# Reading a minibinder interface, change by change

The target is the Phage-Barnase-EndoU-ColicinE5/D-RelE like nuclease 3 domain-containing protein from Eubacteriales.

Target sequence: MIDKYKAYKKVGVINAEAATKLGFEFYGDVYASPGVLRHIIRRHGKQLTRNIKDNLTIIIERIICSPDYIGMNRRKTEIGAIELVKKIDSYIMLVLEFDTQNRYLYVASMYPVTKSKMKNKLYSGSIKEAV

Starting minibinder sequence: MKEIYKKIIKEIDKMLDIVFDMMDAIRNDEEAAKNPELQKLYLKLRSIMNFLHFQEAYYKERL

Computed backbone of the complex, before any changes:
């Protein structure tokens, strides 16, 4: 059924309840591509611990399953992006997007964020505690 | 034949990295959110990303 995405791996689920809490119109299975995983390491690896880099897929799964903070980034012409943050050695931001043409959620980016950046996002209300 | 496939896979990886860099640049810029041409480009880049991953998998299966 998803043979054209054979290279992609399911890394989690955003259910309807979580989507409603985020104010996000779309939910379902979340996929990570091998290309995005390599890109994350190439662009952000110097700022990531060995634990995170050696266990990248597991870390992504944990962030999706039990984030510490959640939010939305509405800076696109489409419906925006889901932002999930979890403290793992450092605060790790995971960005998910919805592909409206192929109708699936995918990992768009992952990178560490500073405590200062976290405080700013909380004060602005762009993220909130997942509770 | 397999050496050619390995080369194609290697070049696809480079292309994916460029596509992700372009998508990151558009995603992370506030003015890009207001620019309809850049938003259309972002959608095209996402389509290219999906195609390249499909092609990469195709050639990897044939090694």

Every structure and outcome here comes from computation, and none has been measured in an experiment.

## Round 1: N28D

Problem: Suppose we put N28D into the starting design, our first template. Would that be an upgrade for binding?

Solution: No, the prediction is more of a wash. Neither asparagine nor aspartate at this position in the binder's first helix keeps a steady hold on the target. Elsewhere, binder Asp21 gains a salt bridge to target Arg42 while binder Glu56 loses one to target Arg38. The template keeps Asn28.

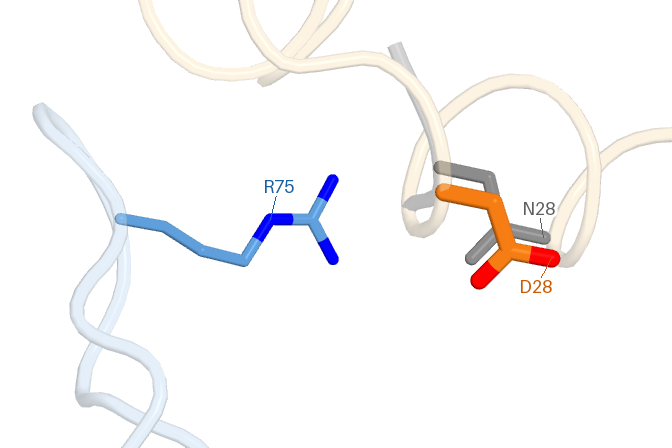
N28D near target Arg75, with the old side chain in gray, the new one in orange and the target in blue. Only one of the repeated predictions is pictured each time, with dashes for its possible hydrogen bonds; the description keeps to bonds found in a majority of the models.

## Round 2: H53Y

Problem: Does H53Y disrupt the binder's association with the target?

Solution: Yes, predicted association is severely disrupted. His53, in the binder's third helix, nestles against target Tyr8, Ser33, Pro34 and Gly35, with hydrogen bonds to Tyr8, Ser33 and the Gly35 backbone. The tyrosine variant cannot be placed reliably, so we can only infer that its larger ring crowds the site. His53 stays.

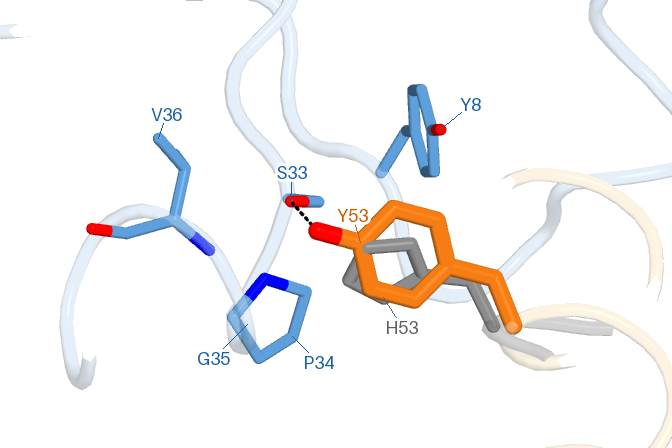
H53Y beside target Tyr8 and Ser33 through Val36.

## Round 3: M49K

Problem: Can you tell me whether M49K improves or worsens binding?

Solution: It improves predicted binding. Met49, in the binder's third helix, only grazes target Tyr8, Tyr104 and Tyr106, whereas lysine settles against Tyr106. A flexible hydrocarbon stem with a polar tip plausibly suits tyrosines, which offer both rings and hydroxyls. A close approach between positive charges, binder Arg27 and target Lys76, also disappears. Lys49 enters the template.

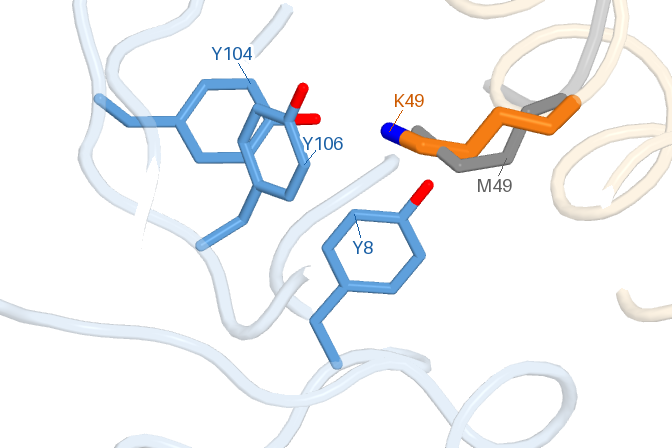
M49K among target Tyr8, Tyr104 and Tyr106.

## Round 4: D29S+H53T

Problem: Judge the D29S+H53T variant: does binding drop?

Solution: No, predicted binding climbs. Binder position 29, in a loop, has no lasting target contact before or after. Thr53 gives up histidine's hydrogen bonds but still rests on target Tyr8. Binder Ala57 now meets target Ala7, although binder Lys49 leaves target Tyr106. A smaller residue at 53 may let the helix settle closer, but we cannot credit either change alone. Both join the template.

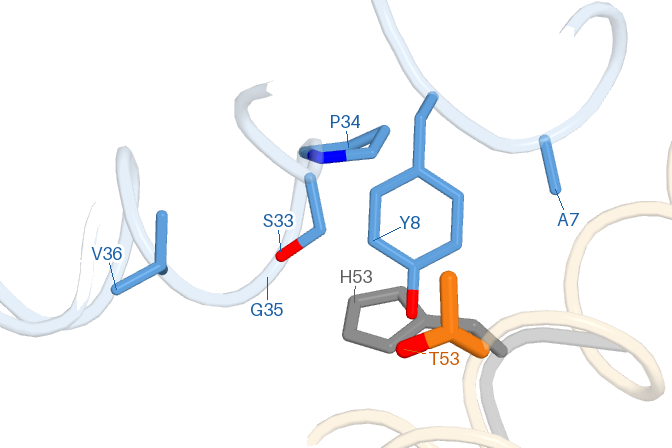
H53T beside target Ala7, Tyr8 and Ser33 through Val36.

## Round 5: R46L

Problem: Suppose someone swaps in R46L. Would that be an upgrade?

Solution: No, it is computed to be a wash. Arg46, in the binder's third helix, forms a salt bridge with target Asp99 and hydrogen bonds to Thr100 and the Phe98 backbone. Leucine loses these but still lies against target Asp99 and Tyr106. That packing may suffice, or a new salt bridge from binder Glu30 to target Arg75 may compensate. Arg46 stays.

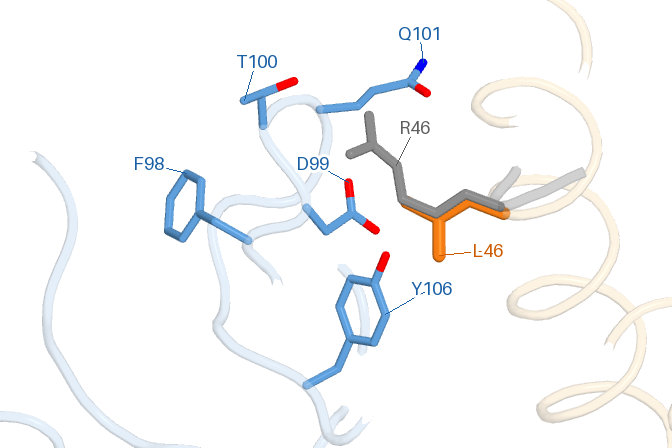
R46L with target Phe98, Asp99, Thr100 and Tyr106.

## Round 6: A32S

Problem: Does A32S disrupt association with the target?

Solution: No, modelled association is unaffected. Position 32 lies in the binder's second helix, and neither alanine nor serine engages the target consistently, so the added hydroxyl seems to have nothing to offer. Ala32 stays.

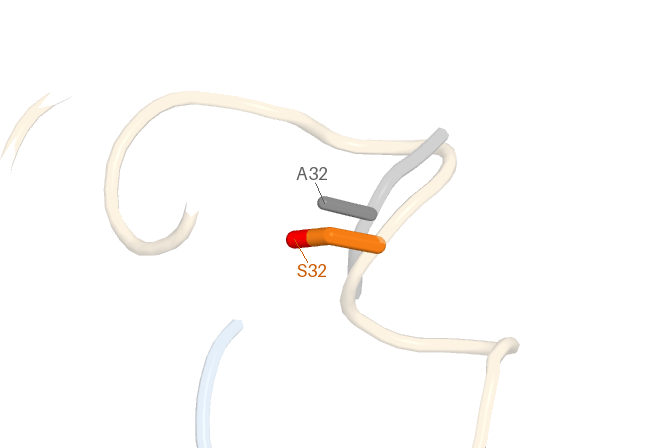
A32S, with no target residue near enough to draw.

## Round 7: Y42D

Problem: Does Y42D improve binding or worsen it?

Solution: It worsens predicted binding greatly. Tyr42, in the binder's third helix, leans on target Glu97 and hydrogen bonds to it. Aspartate instead pairs with target Lys76, and binder Arg46 loses its salt bridge to target Asp99. The new charge pair apparently cannot replace tyrosine's broad ring and donor hydroxyl. Tyr42 stays.

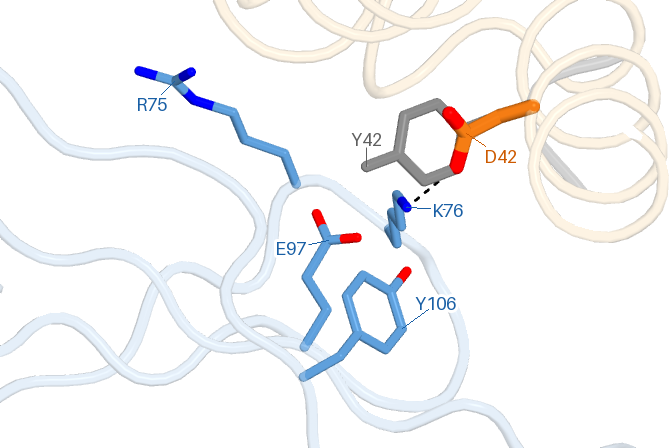
Y42D with target Arg75, Lys76, Glu97 and Tyr106.

## Round 8: N50E

Problem: Judge the N50E variant: does binding drop?

Solution: No, it holds steady in the prediction. Asn50, in the binder's third helix, hydrogen bonds to target Tyr8, Asp99 and Tyr104. Glutamate keeps the tyrosine bonds and adds packing against Tyr104, but brings its negative charge near Asp99. Gain and cost may cancel. Asn50 stays.

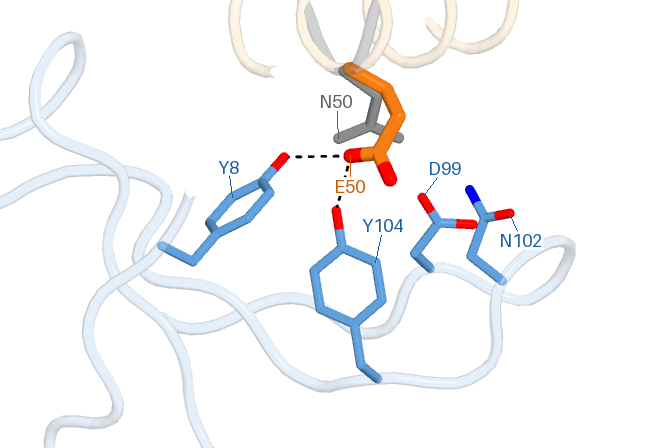
N50E with target Tyr8, Asp99, Asn102 and Tyr104.

## Round 9: Q39S+K49F

Problem: Suppose we introduce Q39S+K49F. Would that be an upgrade?

Solution: No, a steep downgrade is predicted. In the template's third helix, Gln39 rests on target Thr77 and Lys49 hydrogen bonds to target Tyr104. Serine has less reach, and phenylalanine cannot make that bond. The variant yields no trustworthy arrangement of the complex, however, so contacts cannot show which change is responsible. Neither is kept.

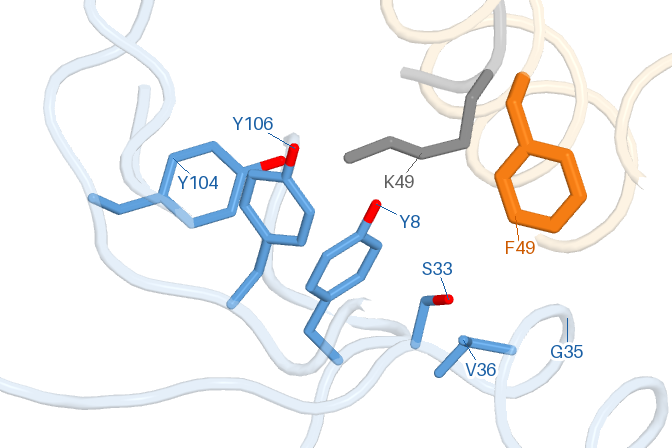
K49F with target Tyr8, Ser33, Tyr104 and Tyr106.

## Round 10: L16Q

Problem: Does L16Q disrupt the binder's association with the target?

Solution: No, it is predicted to promote association. Leu16, in the binder's first helix, hardly reaches target Arg38, while glutamine hydrogen bonds to it. An amide oxygen is a natural partner for arginine, which probably explains the gain. Binder Lys49 also returns to target Tyr106. Gln16 enters the template.

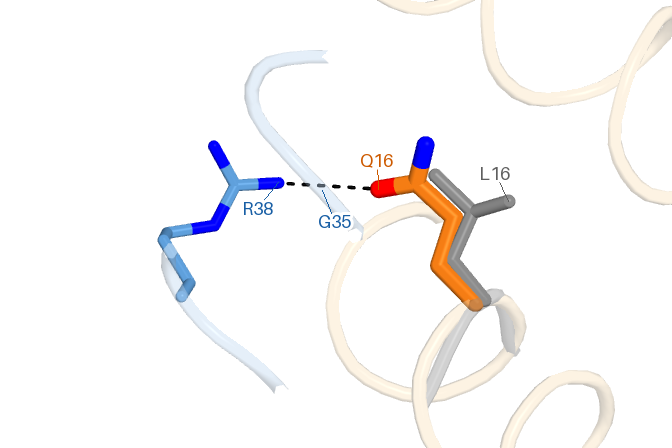
L16Q beside target Gly35 and Arg38.

## Round 11: K49W

Problem: Can you tell me whether K49W improves or worsens binding?

Solution: It sharply worsens computed binding. Binder Trp49 still touches target Tyr106, spreads over Tyr8 and Ser33, and hydrogen bonds to Ser33. But lysine's bond to target Tyr104 goes, as do the links from binder Gln39 to target Thr77 and binder Arg46 to target Glu78. The bulky ring may unseat the rest of the helix. Lys49 stays.

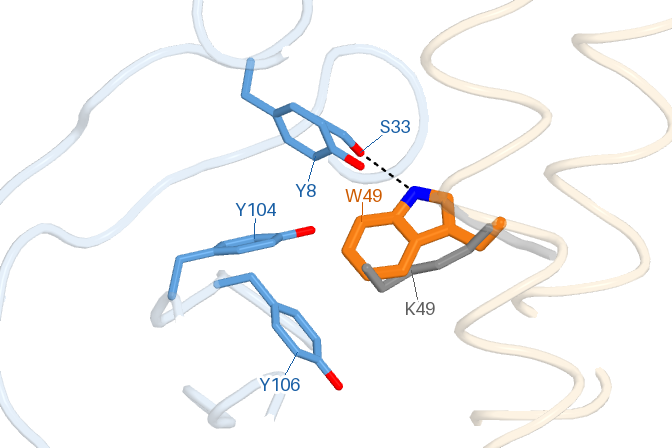
K49W among target Tyr8, Ser33, Tyr104 and Tyr106.

## Round 12: Q39R

Problem: Judge the Q39R variant: does binding drop?

Solution: No, modelled binding holds steady. Binder Gln39 lies against target Thr77, while arginine only brushes target Glu78 and forms no salt bridge. The Thr77 contact therefore seems dispensable. Gln39 stays.

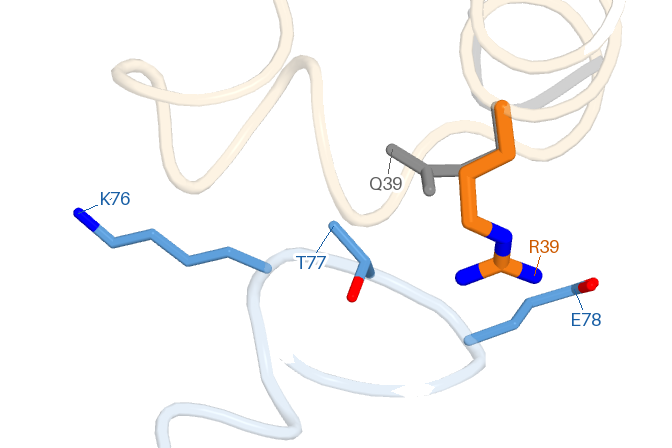
Q39R beside target Lys76, Thr77 and Glu78.

## Round 13: Q16W

Problem: Suppose someone swaps in Q16W. Would that be an upgrade for binding?

Solution: No, the prediction is a large downgrade. Binder Trp16 gives up the hydrogen bond to target Arg38 and covers Gly35, Val36 and His39. Binder Phe20 already uses that patch, and it now loses target Gly35 and Val36, which suggests that the rings compete for one surface. Gln16 stays.

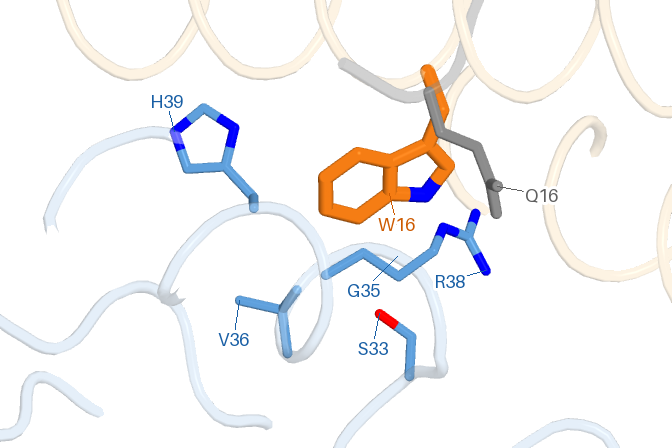
Q16W with target Gly35, Val36, Arg38 and His39.

## Round 14: F20I+R27H

Problem: Does F20I+R27H disrupt association with the target?

Solution: Yes, computed association suffers badly. Both changes lie in the binder's first helix. Ile20 keeps phenylalanine's contacts with target Val36 and His39 but misses Gly35. His27 packs against and hydrogen bonds to target Arg75, which Arg27 only skims. Binder Asp17 and Asp24 lose their hydrogen bonds to target His39 as binder Asp21 gains one. That rearrangement may be costly, but we cannot pin it on either change. Neither is kept.

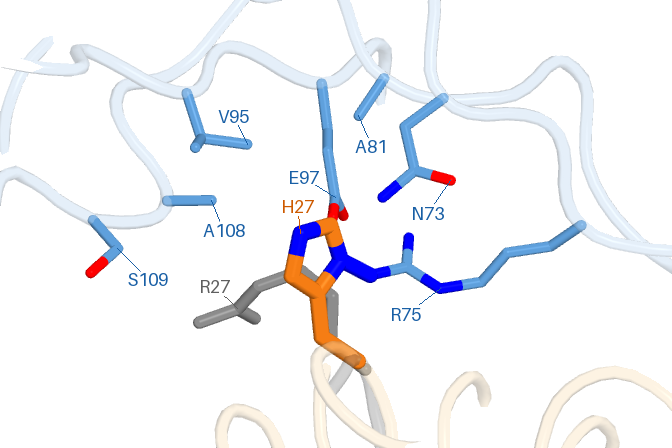
R27H with target Arg75, Val95, Glu97 and Ala108.

## Round 15: R27N

Problem: Does R27N improve binding or worsen it?

Solution: It worsens predicted binding. Binder Arg27 sits only loosely against the target, whereas asparagine touches target Lys76 and hydrogen bonds to Glu97. These local contacts do not explain the decline, though the loss of binder Arg46's salt bridge to target Glu78 may contribute. Arg27 stays.

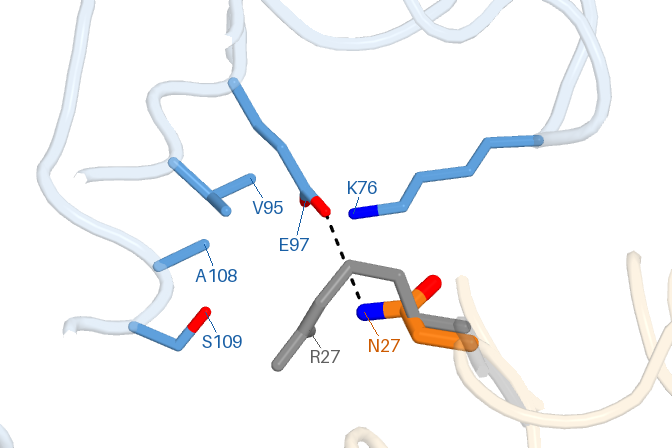
R27N with target Lys76, Val95, Glu97 and Ala108.

## Round 16: D13W

Problem: Judge the D13W variant: does binding drop?

Solution: Yes, predicted binding drops. Asp13, in the binder's first helix, forms salt bridges with target Arg38 and Arg42. Tryptophan merely lies against Arg38, and a neutral ring is probably a poor substitute for an acid on this positive patch. Asp13 stays.

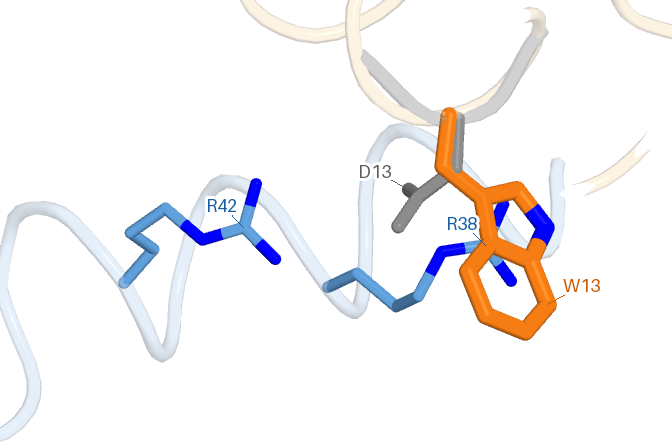
D13W beside target Arg38 and Arg42.

## Round 17: F20G+K49E

Problem: Suppose we introduce F20G+K49E. Would that be an upgrade?

Solution: No, it is modelled as a downgrade. Binder Gly20 loses the ring that covers target Gly35, Val36 and His39, and glycine also tends to loosen helices. Binder Glu49 hydrogen bonds to target Ser33 in place of lysine's contacts with Tyr104 and Tyr106. Either loss could matter, and neither change is kept.

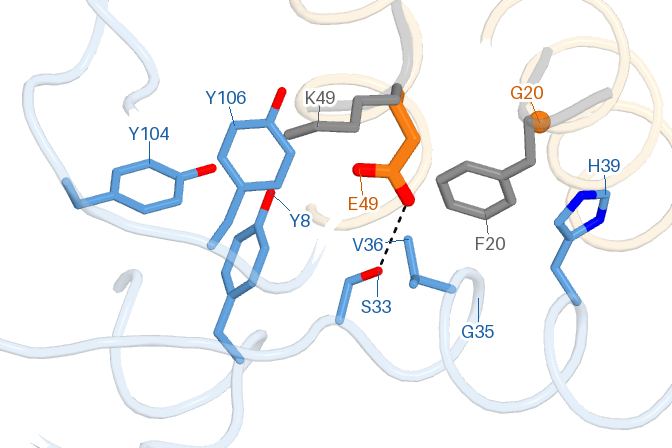
F20G+K49E with target Ser33, Gly35, Val36, His39, Tyr104 and Tyr106.

## Round 18: R46Q

Problem: Does R46Q disrupt the binder's association with the target?

Solution: No, predicted association is essentially unaffected. Binder Gln46 lacks arginine's salt bridges to target Glu78 and Asp99, but hydrogen bonds to target Tyr106 and the Phe98 backbone. Arginine, leucine and glutamine all rest against Tyr106, suggesting that this packing matters more than charge. Arg46 stays.

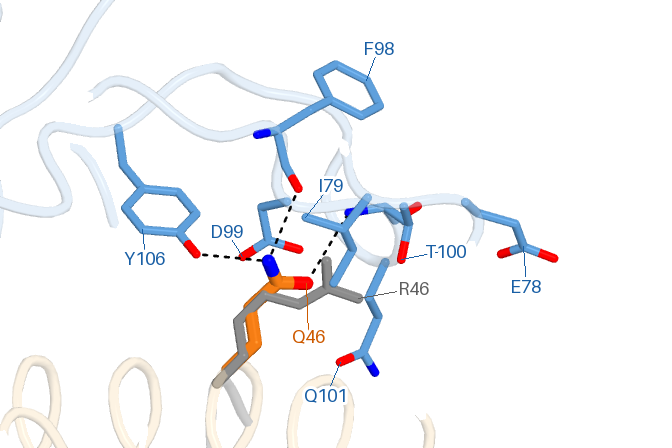
R46Q with target Glu78, Phe98, Asp99 and Tyr106.

## What this target wants

The best design overall carries L16Q+D29S+M49K+H53T. It is predicted to bind far better than the starting design, and its interface is modelled with confidence.

Final sequence: MKEIYKKIIKEIDKMQDIVFDMMDAIRNSEEAAKNPELQKLYLKLRSIKNFLTFQEAYYKERL

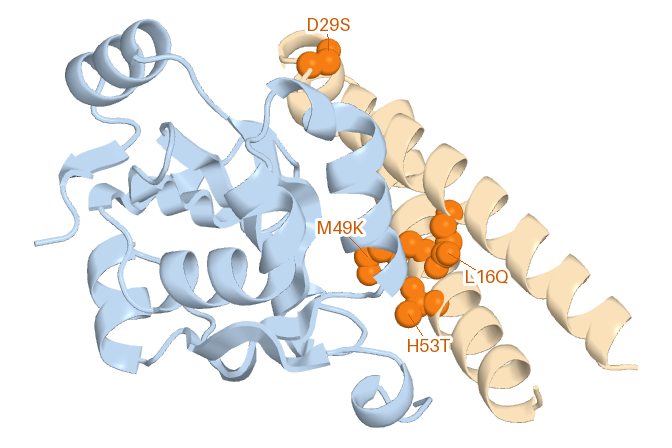
The final complex, with the target in pale blue, the binder in pale orange and the side chains that differ from the start as orange spheres.

On the binder's first helix, the predictions favor acidic and polar side chains facing the target's Arg38, His39, Arg42 and Arg43. Binder Asp13 and Gln16 have direct support, while Asp17, Asp21 and Asp24 make contacts but are untested. Binder Phe20 covers target Gly35, Val36 and His39 and seems worth keeping, although it is only replaced alongside other changes. Binder Arg27 is preferred to asparagine for unclear reasons.

On the binder's third helix, the predictions favor Tyr42 against target Glu97, a flexible Lys49 against target Tyr104 and Tyr106, and a hydrogen-bonding residue at 50. A small residue at 53 looks suitable, though threonine is only tested together with D29S. Binder Phe54 and Ala57 add packing around target Ala7. Binder position 46 accepts varied side chains that reach target Tyr106, and the single changes at binder positions 28, 32 and 39 make little difference.

The predictions argue against tryptophan at binder positions 13, 16 and 49, tyrosine at 53 and aspartate at 42. They favor modestly sized polar side chains that find a partner while leaving their neighbors' hold on the target intact.